Biochemist: The target is a single-stranded DNA-binding protein from Bacteroidales: MDRSLNRIELRGNVGQDARINKVGENTVARFNVATNETYKDRSGNLKEETTWHTVTAWNGKGMPDFARIKKGVCVYVLGRLRQNRYTNAEGEEKVFYEVLASRVSLEEP

The starting binder is a nanobody: QVQLQESGGGLVQAGGSLRLSCAASGSVYHNDLLTWYRQAPGKQREWVATMYGGDMRFYASSVEGRFTLSRDNAKNTVYLQMNSLKPEDTAVYYCNLDLILEGYWGQGTQVTVSS

In silico complex, binder last:
Amino acid sequence: MDRSLNRIELRGNVGQDARINKVGENTVARFNVATNETYKDRSGNLKEETTWHTVTAWNGKGMPDFARIKKGVCVYVLGRLRQNRYTNAEGEEKVFYEVLASRVSLEEP
Amino acid sequence: QVQLQESGGGLVQAGGSLRLSCAASGSVYHNDLLTWYRQAPGKQREWVATMYGGDMRFYASSVEGRFTLSRDNAKNTVYLQMNSLKPEDTAVYYCNLDLILEGYWGQGTQVTVSS
Repeated sequence: MDRSLNRIELRGNVGQDARINKVGENTVARFNVATNETYKDRSGNLKEETTWHTVTAWNGKGMPDFARIKKGVCVYVLGRLRQNRYTNAEGEEKVFYEVLASRVSLEEP
Repeated sequence: QVQLQESGGGLVQAGGSLRLSCAASGSVYHNDLLTWYRQAPGKQREWVATMYGGDMRFYASSVEGRFTLSRDNAKNTVYLQMNSLKPEDTAVYYCNLDLILEGYWGQGTQVTVSS
């Protein structure tokens, strides 16, 4: 019997200083990470695509001091994709995704 | 762009109940961290309760079993139902909303519990 797989790996740059919240005795950090991909289109033109990823990390094993997650820092993130649903004030259902991290490592430039 | 408004505070006798509301205006997400804090005169601000997502709720030990979080997504409002109130619960209650890249605070609502 096959098990489901839900695994996300990112290496990229933090877009803004992580927001850090205390929840009881736990701490959670939330931030976004930019990843870039360069490719050629059908005409041979060089294109660059940037994707922003929302990351949520709870303190624990595999986590750095969250205060070090600053804008511009290069990070490696291992986690899983989590879908969130929300109805806005206009009654429209919105869906967005986050990476729920199991490991975050700070990398030297 | 997002504004938070607390309401529902007031004067109540010990053993009574109040329901606080934290209403958000604007485009608000509901995978957010919404936290209630309180601050009594002369004391540091104290964590009370946090709602994360639709089903994760956390409470300080001093209020667990007496306070209950709930949410009305259509109104962009989170409630704090406060039962069995004690004089020690007297404080200004603040809500905080964390939208990952930005955070917002309300102005606070006074809760006074007389003995």

Where do they meet?

Structural biologist: Mostly on the target's strands. Numbering each chain sequentially, the binder's CDR1 loop reaches target Tyr86 and Phe96, CDR2 reaches Val23, Trp58 and Arg82, and CDR3 reaches Arg19 and Arg30. These structures and outcomes are model predictions, so experiments might disagree.

Biochemist: The first trial gives the binder leucine in place of Val28, methionine in place of His30, isoleucine in place of Thr50 and tryptophan in place of Glu102. What happens?

Structural biologist: Computed binding goes down. Originally His30 rests against target Tyr86 and Thr50 against target Val23, while the other two hardly reach the target. The variant has no reliable pose, so its contacts are unknown.

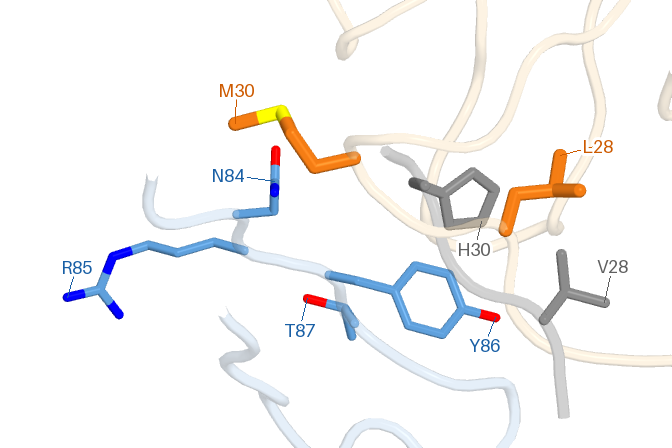
Methionine in place of His30 and leucine in place of Val28, overlaid on the earlier pose near target Asn84 and Tyr86, with old side chains gray, new ones orange and target residues blue. Only one of the repeated predictions is pictured each time, with dashes for its possible hydrogen bonds; the description keeps to bonds found in a majority of the models.

Biochemist: What about phenylalanine in place of Val28, aspartate in place of Leu33 and asparagine in place of Asp98?

Structural biologist: Computed binding drops, and the placement is uncertain. In the starting design, Leu33 lies against target Asn21 and Arg30, and Asp98 forms a salt bridge with target Arg19. Losing that hydrophobic surface or that charge could contribute.

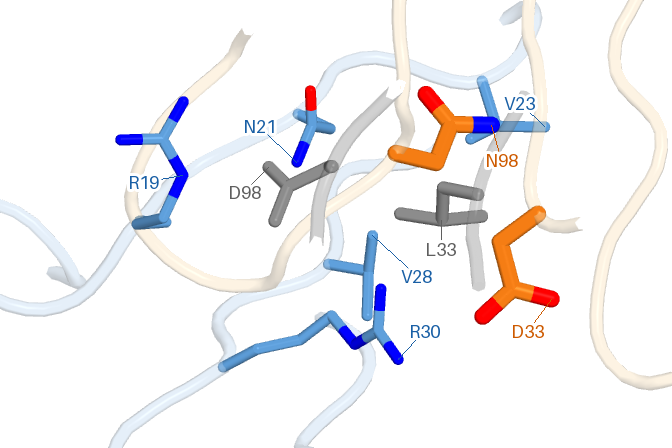
Aspartate in place of Leu33 and asparagine in place of Asp98, overlaid on the earlier pose near target Arg19, Asn21 and Arg30.

Biochemist: And threonine in place of Leu99?

Structural biologist: Computed binding goes up sharply, making this the running best. Leucine has no lasting target contact, whereas Thr99 makes a backbone hydrogen bond to target Arg19. Some packing is lost, including binder Leu101 against target Asn32. Perhaps the smaller side chain lets CDR3 settle better.

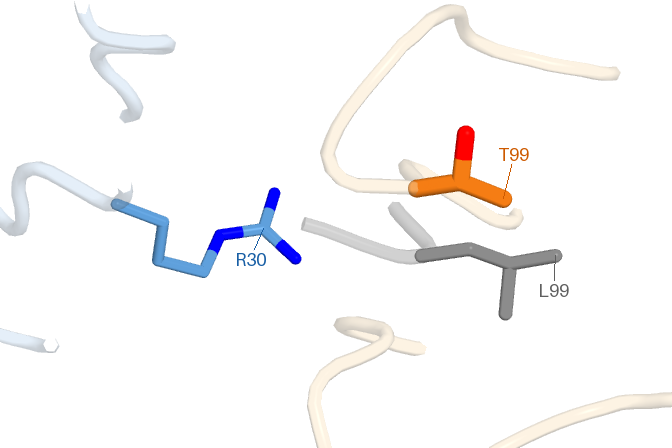
Threonine in place of Leu99, with target Arg30.

Biochemist: How does arginine in place of Thr99 compare?

Structural biologist: It sends computed binding down. The backbone bond to target Arg19 survives, so that alone cannot explain threonine's advantage. A long, positive side chain may be unwelcome near the target's arginines.

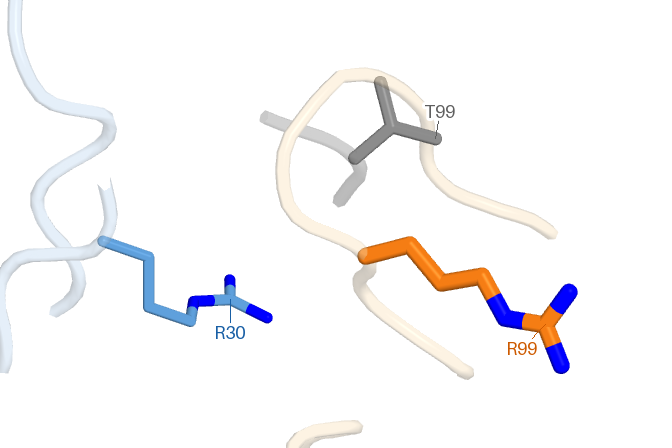
Arginine in place of Thr99, with target Arg30.

Biochemist: Tryptophan in place of the binder's Val28?

Structural biologist: Computed binding stays about level, so valine remains. The large ring packs against target Tyr86, which valine only brushes, but the added contact brings no clear benefit.

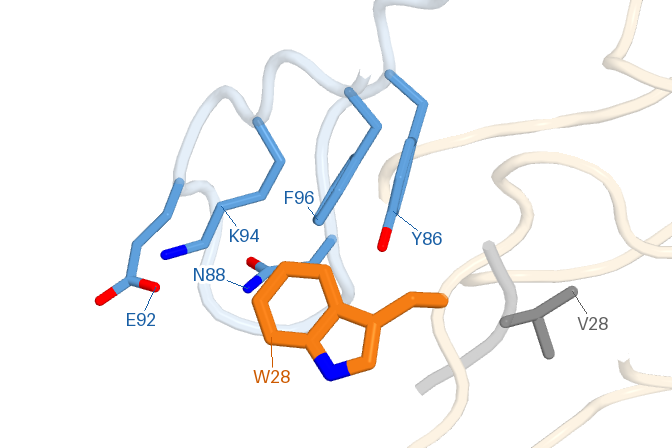
Tryptophan in place of binder Val28, near target Tyr86 and Phe96.

Biochemist: Next come phenylalanine in place of Tyr29, glutamate in place of Leu33, lysine in place of Tyr52 and serine in place of Asp98.

Structural biologist: Computed binding goes far down, with no trustworthy pose. In the running best, Asp98 pairs with target Arg19 and Arg30, and Tyr52 hydrogen-bonds to target Thr56 and Glu98. Serine cannot form salt bridges, which is one possible cause among several.

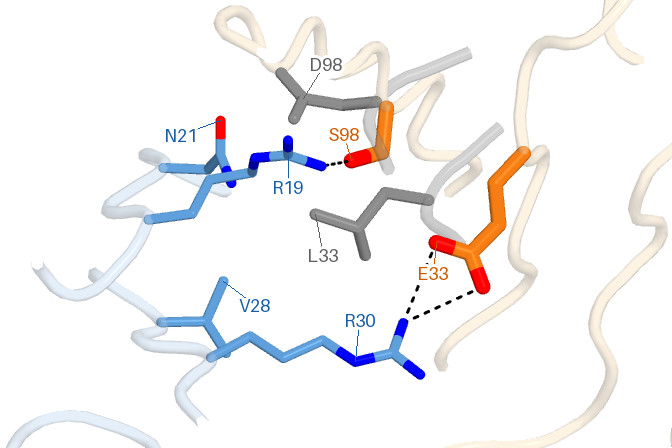
Serine in place of Asp98 and glutamate in place of Leu33, near target Arg19, Asn21 and Arg30.

Biochemist: Take leucine in place of His30, aspartate in place of Asn31 and tyrosine in place of Thr99.

Structural biologist: Computed binding falls steeply. Beforehand, His30 touches target Asn84, while Asn31 and Thr99 make backbone hydrogen bonds to target Arg30 and Arg19, respectively. Bulk at 99 may hurt, but the variant cannot be placed with confidence.

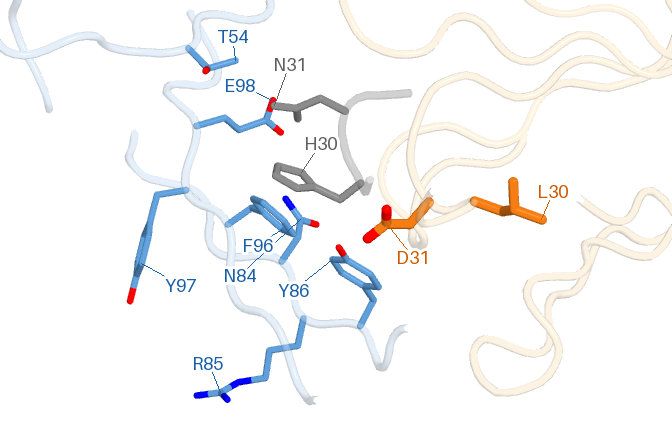
Leucine in place of His30 and aspartate in place of Asn31, overlaid on the earlier pose near target Asn84, Tyr86 and Phe96.

Biochemist: What does arginine in place of Tyr29 do?

Structural biologist: Computed binding hardly moves, and tyrosine stays. Tyrosine packs against target Tyr86 and Phe96, while arginine keeps only Phe96. An aromatic ring seems optional here.

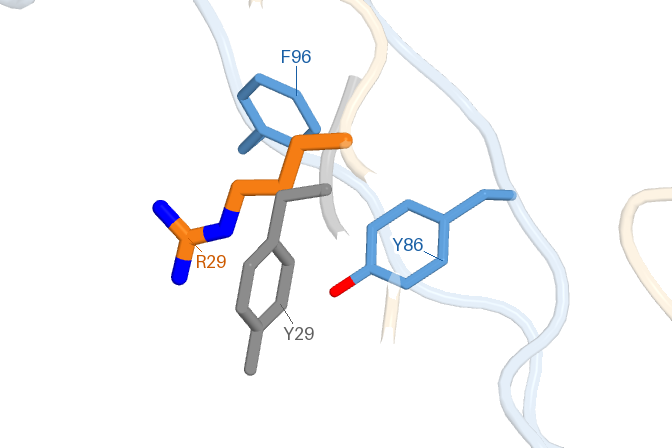
Arginine in place of Tyr29, with target Tyr86 and Phe96.

Biochemist: Now arginine in place of Leu33, valine in place of Met56 and histidine in place of Asp98?

Structural biologist: Computed binding goes down heavily, leaving the pose in doubt. The changes remove Asp98's negative charge, add a positive one where Leu33 meets target Arg30, and shorten the side chain lying against target Trp58. Repulsion is plausible, though no change is tested alone.

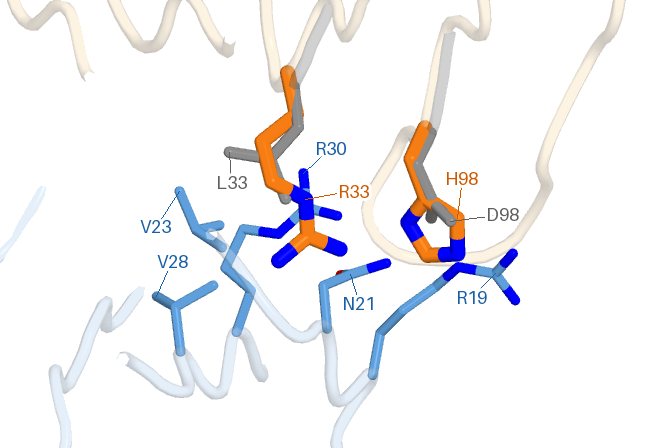
Arginine in place of Leu33 and histidine in place of Asp98, overlaid on the earlier pose near target Arg19, Asn21 and Arg30.

Biochemist: Consider aspartate in place of Tyr29, glutamine in place of Leu33 and proline in place of Leu101.

Structural biologist: There is a large drop in computed binding, and no dependable structure. Polar groups replace the side chains packing against target Tyr86, Phe96 and Arg30. Proline also restricts the backbone where Leu101 hydrogen-bonds to target Arg19. Any of these could matter.

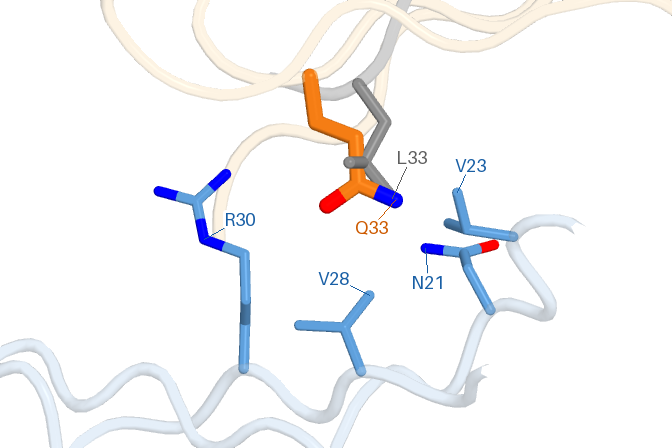
Glutamine in place of Leu33, near target Asn21, Val23 and Arg30.

Biochemist: How about glycine in place of His30, glutamine in place of Tyr52 and leucine in place of Ile100?

Structural biologist: Computed binding goes up, and all three enter the running best. Gln52 hydrogen-bonds to target Thr56, Trp58 and Arg82, where tyrosine bonds to Thr56 and Glu98. Gly30 only grazes target Asn84, and Leu100 keeps target Arg30 but loses Phe31. A flexible polar group at 52 or more room at 30 might help, though this trial cannot separate them.

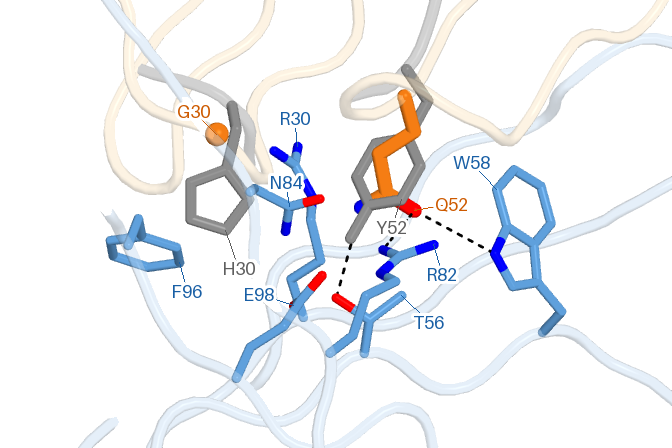
Glutamine in place of Tyr52 and glycine in place of His30, near target Thr56, Trp58, Arg82 and Asn84.

Biochemist: Then isoleucine in place of Val28, with phenylalanine in place of each of Gln52, Leu100 and Leu101?

Structural biologist: Computed binding is essentially unchanged, so none is kept. Phe52 retains packing against target Thr56 and Trp58 without glutamine's hydrogen bonds, while Phe100 adds contact with target Gln16 and Phe31. Ile28 and Phe101 behave much like their predecessors. Gains and losses may cancel.

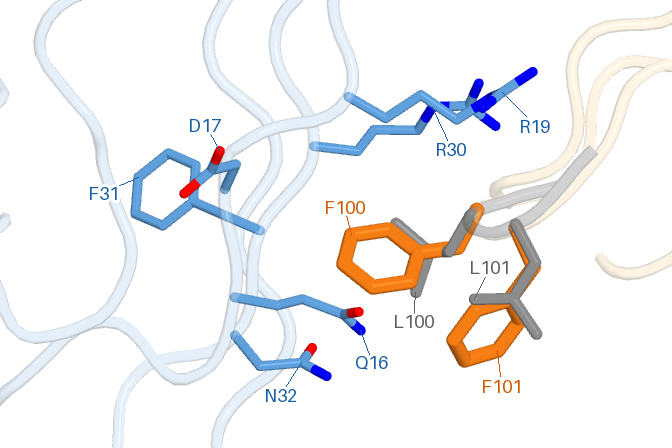
Phenylalanine in place of Leu100 and Leu101, near target Gln16, Arg19, Arg30 and Phe31.

Biochemist: What follows from tyrosine in place of Ser27, aspartate in place of Thr50 and tryptophan in place of Phe58?

Structural biologist: Computed binding goes down a long way, and no convincing pose emerges. In the running best, Ser27 skims target Ala89, and Thr50 and Phe58 both rest on target Val23. Charge or extra bulk may fit poorly against that nonpolar side chain.

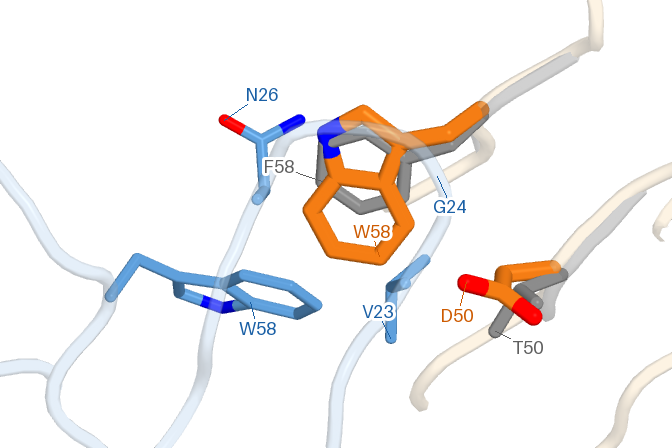
Tryptophan in place of Phe58 and aspartate in place of Thr50, overlaid on the earlier pose near target Val23 and Trp58.

Biochemist: And leucine in place of Tyr29, aspartate in place of Gly54, tyrosine in place of Leu101 and aspartate in place of Gly103?

Structural biologist: Computed binding rises, and this becomes the running best. Leu29 contacts target Phe96 as well as Tyr86. Where glycine scarcely touches the target, Asp54 makes a backbone hydrogen bond to Asn84 and a salt bridge with Arg85. Tyr101 adds packing and a hydrogen bond with target Gln16, while Asp103, like glycine, just brushes target Arg19. The acids plausibly suit this arginine-rich surface, but the credit belongs to the set.

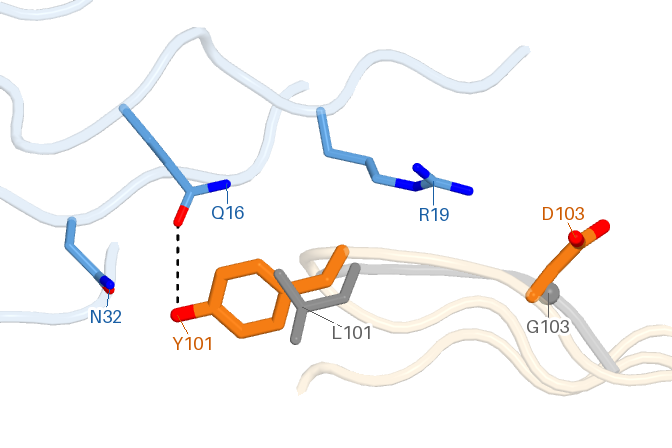
Tyrosine in place of Leu101 and aspartate in place of Gly103, near target Gln16, Arg19 and Asn32.

Biochemist: Phenylalanine in place of Asp103?

Structural biologist: Computed binding goes down. Both residues make only glancing contact with target Arg19, though binder Asp54 loses its salt bridge to target Arg85. The local contacts don't explain the drop, but longer-range attraction from the negative charge might.

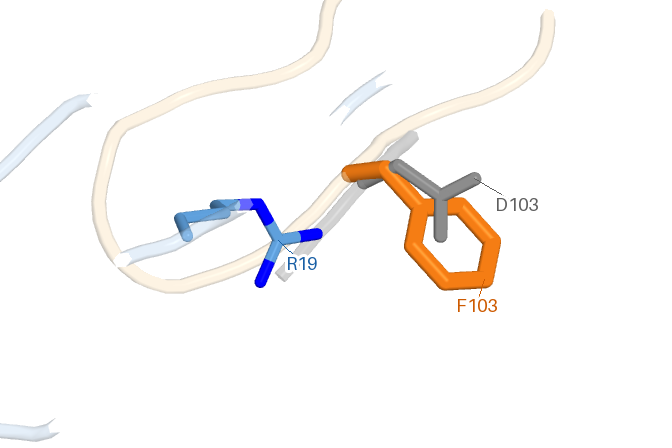
Phenylalanine in place of Asp103, with target Arg19.

Biochemist: What about serine in place of Gly30?

Structural biologist: That lowers computed binding. Serine packs against target Asn84 more than glycine does, but binder Leu29 loses target Tyr86, and binder Asp54 loses its backbone bond to Asn84. Even a small side chain may disturb the neighboring contacts.

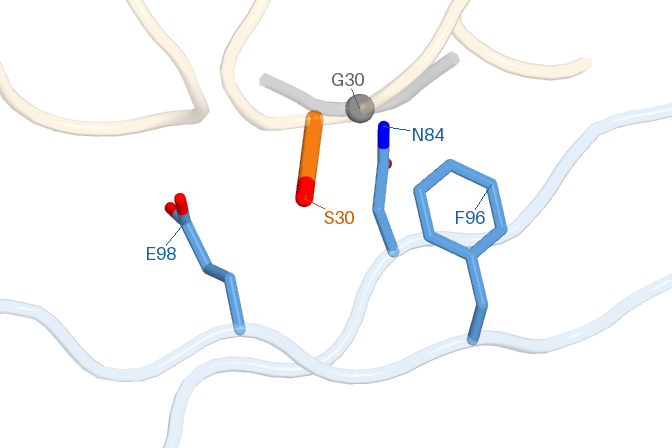
Serine in place of Gly30, near target Asn84, Phe96 and Glu98.

Biochemist: And arginine in place of Ser27?

Structural biologist: Down goes computed binding. Serine hydrogen-bonds to the backbone of target Ala89, whereas arginine finds no stable partner. CDR1 gains some contacts, but Leu29 loses target Tyr86 and Phe96, and Asn31 loses its backbone bond to target Arg30. Serine may help hold the loop in position.

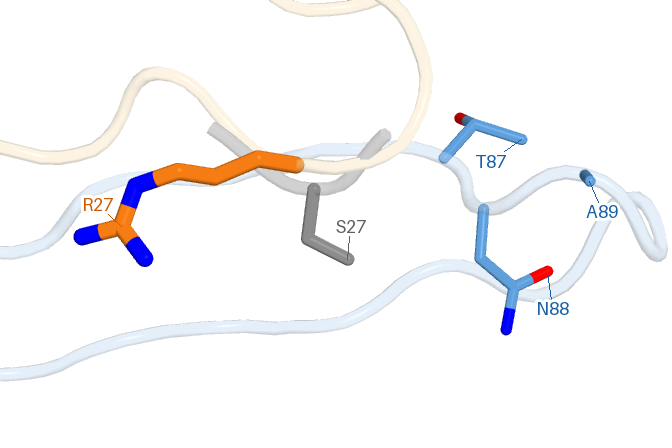
Arginine in place of Ser27, near target Thr87, Asn88 and Ala89.

Biochemist: How do phenylalanine in place of Gly30, valine in place of Asp54 and isoleucine in place of Leu100 fare?

Structural biologist: Computed binding goes down. Phe30 packs against target Asn84 and Phe96, and Ile100 regains target Phe31. However, Val54 loses aspartate's bonds to target Asn84 and Arg85, and binder Ser27 and Leu29 lose target Ala89 and Tyr86, respectively. The added packing apparently fails to compensate.

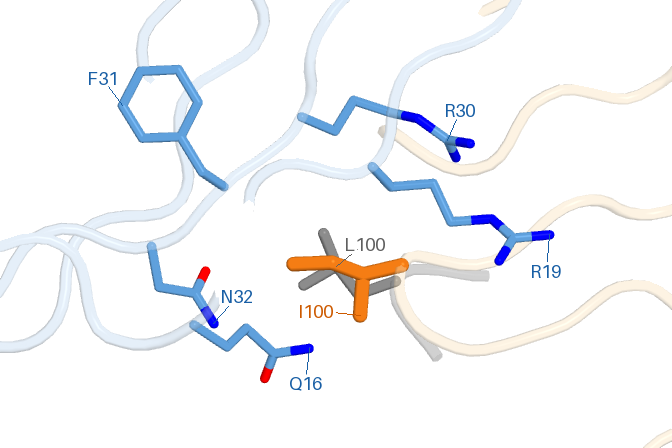
Isoleucine in place of Leu100, near target Arg30 and Phe31.

Biochemist: Which design is best overall?

Structural biologist: The one carrying Leu29, Gly30, Gln52, Asp54, Thr99, Leu100, Tyr101 and Asp103. Its computed binding is far above the start's, and its interface is confidently predicted.

Its sequence is: QVQLQESGGGLVQAGGSLRLSCAASGSVLGNDLLTWYRQAPGKQREWVATMQGDDMRFYASSVEGRFTLSRDNAKNTVYLQMNSLKPEDTAVYYCNLDTLYEDYWGQGTQVTVSS

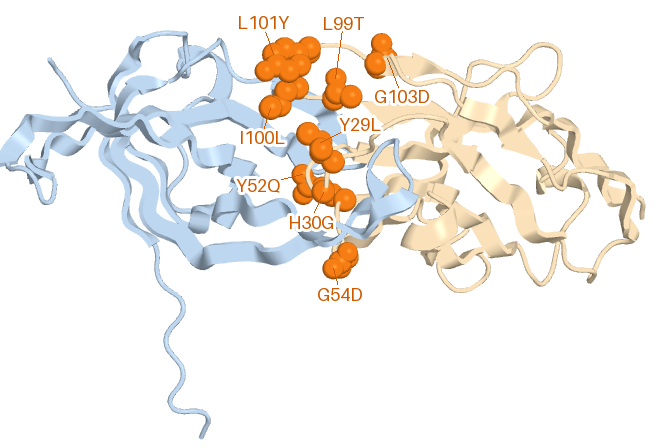
The whole final complex, with the target pale blue, the binder pale orange and side chains that differ from the start as orange spheres.

Biochemist: So what does this target want from a binder?

Structural biologist: The predictions favor acids facing its arginines: binder Asp98 with target Arg19 and Arg30, Asp54 with Arg85, and Asp55 with Arg82. They favor nonpolar packing from binder Leu29 on target Tyr86 and Phe96, Leu33 and Leu100 on Arg30, and Met56 and Phe58 around Trp58, with binder Trp47 and Thr50 covering target Val23. Binder Gln52 and Tyr101 supply hydrogen bonds, though neither is shown to be essential.

Single changes give the firmest guidance, favoring serine at binder position 27, glycine at 30, threonine at 99 and aspartate at 103. Avoid arginine at 27 or 99, even a small side chain at 30, and phenylalanine at 103. Replacing Asp98 or making position 33 polar also looks unfavorable, although those changes appear only in combinations with uncertain poses.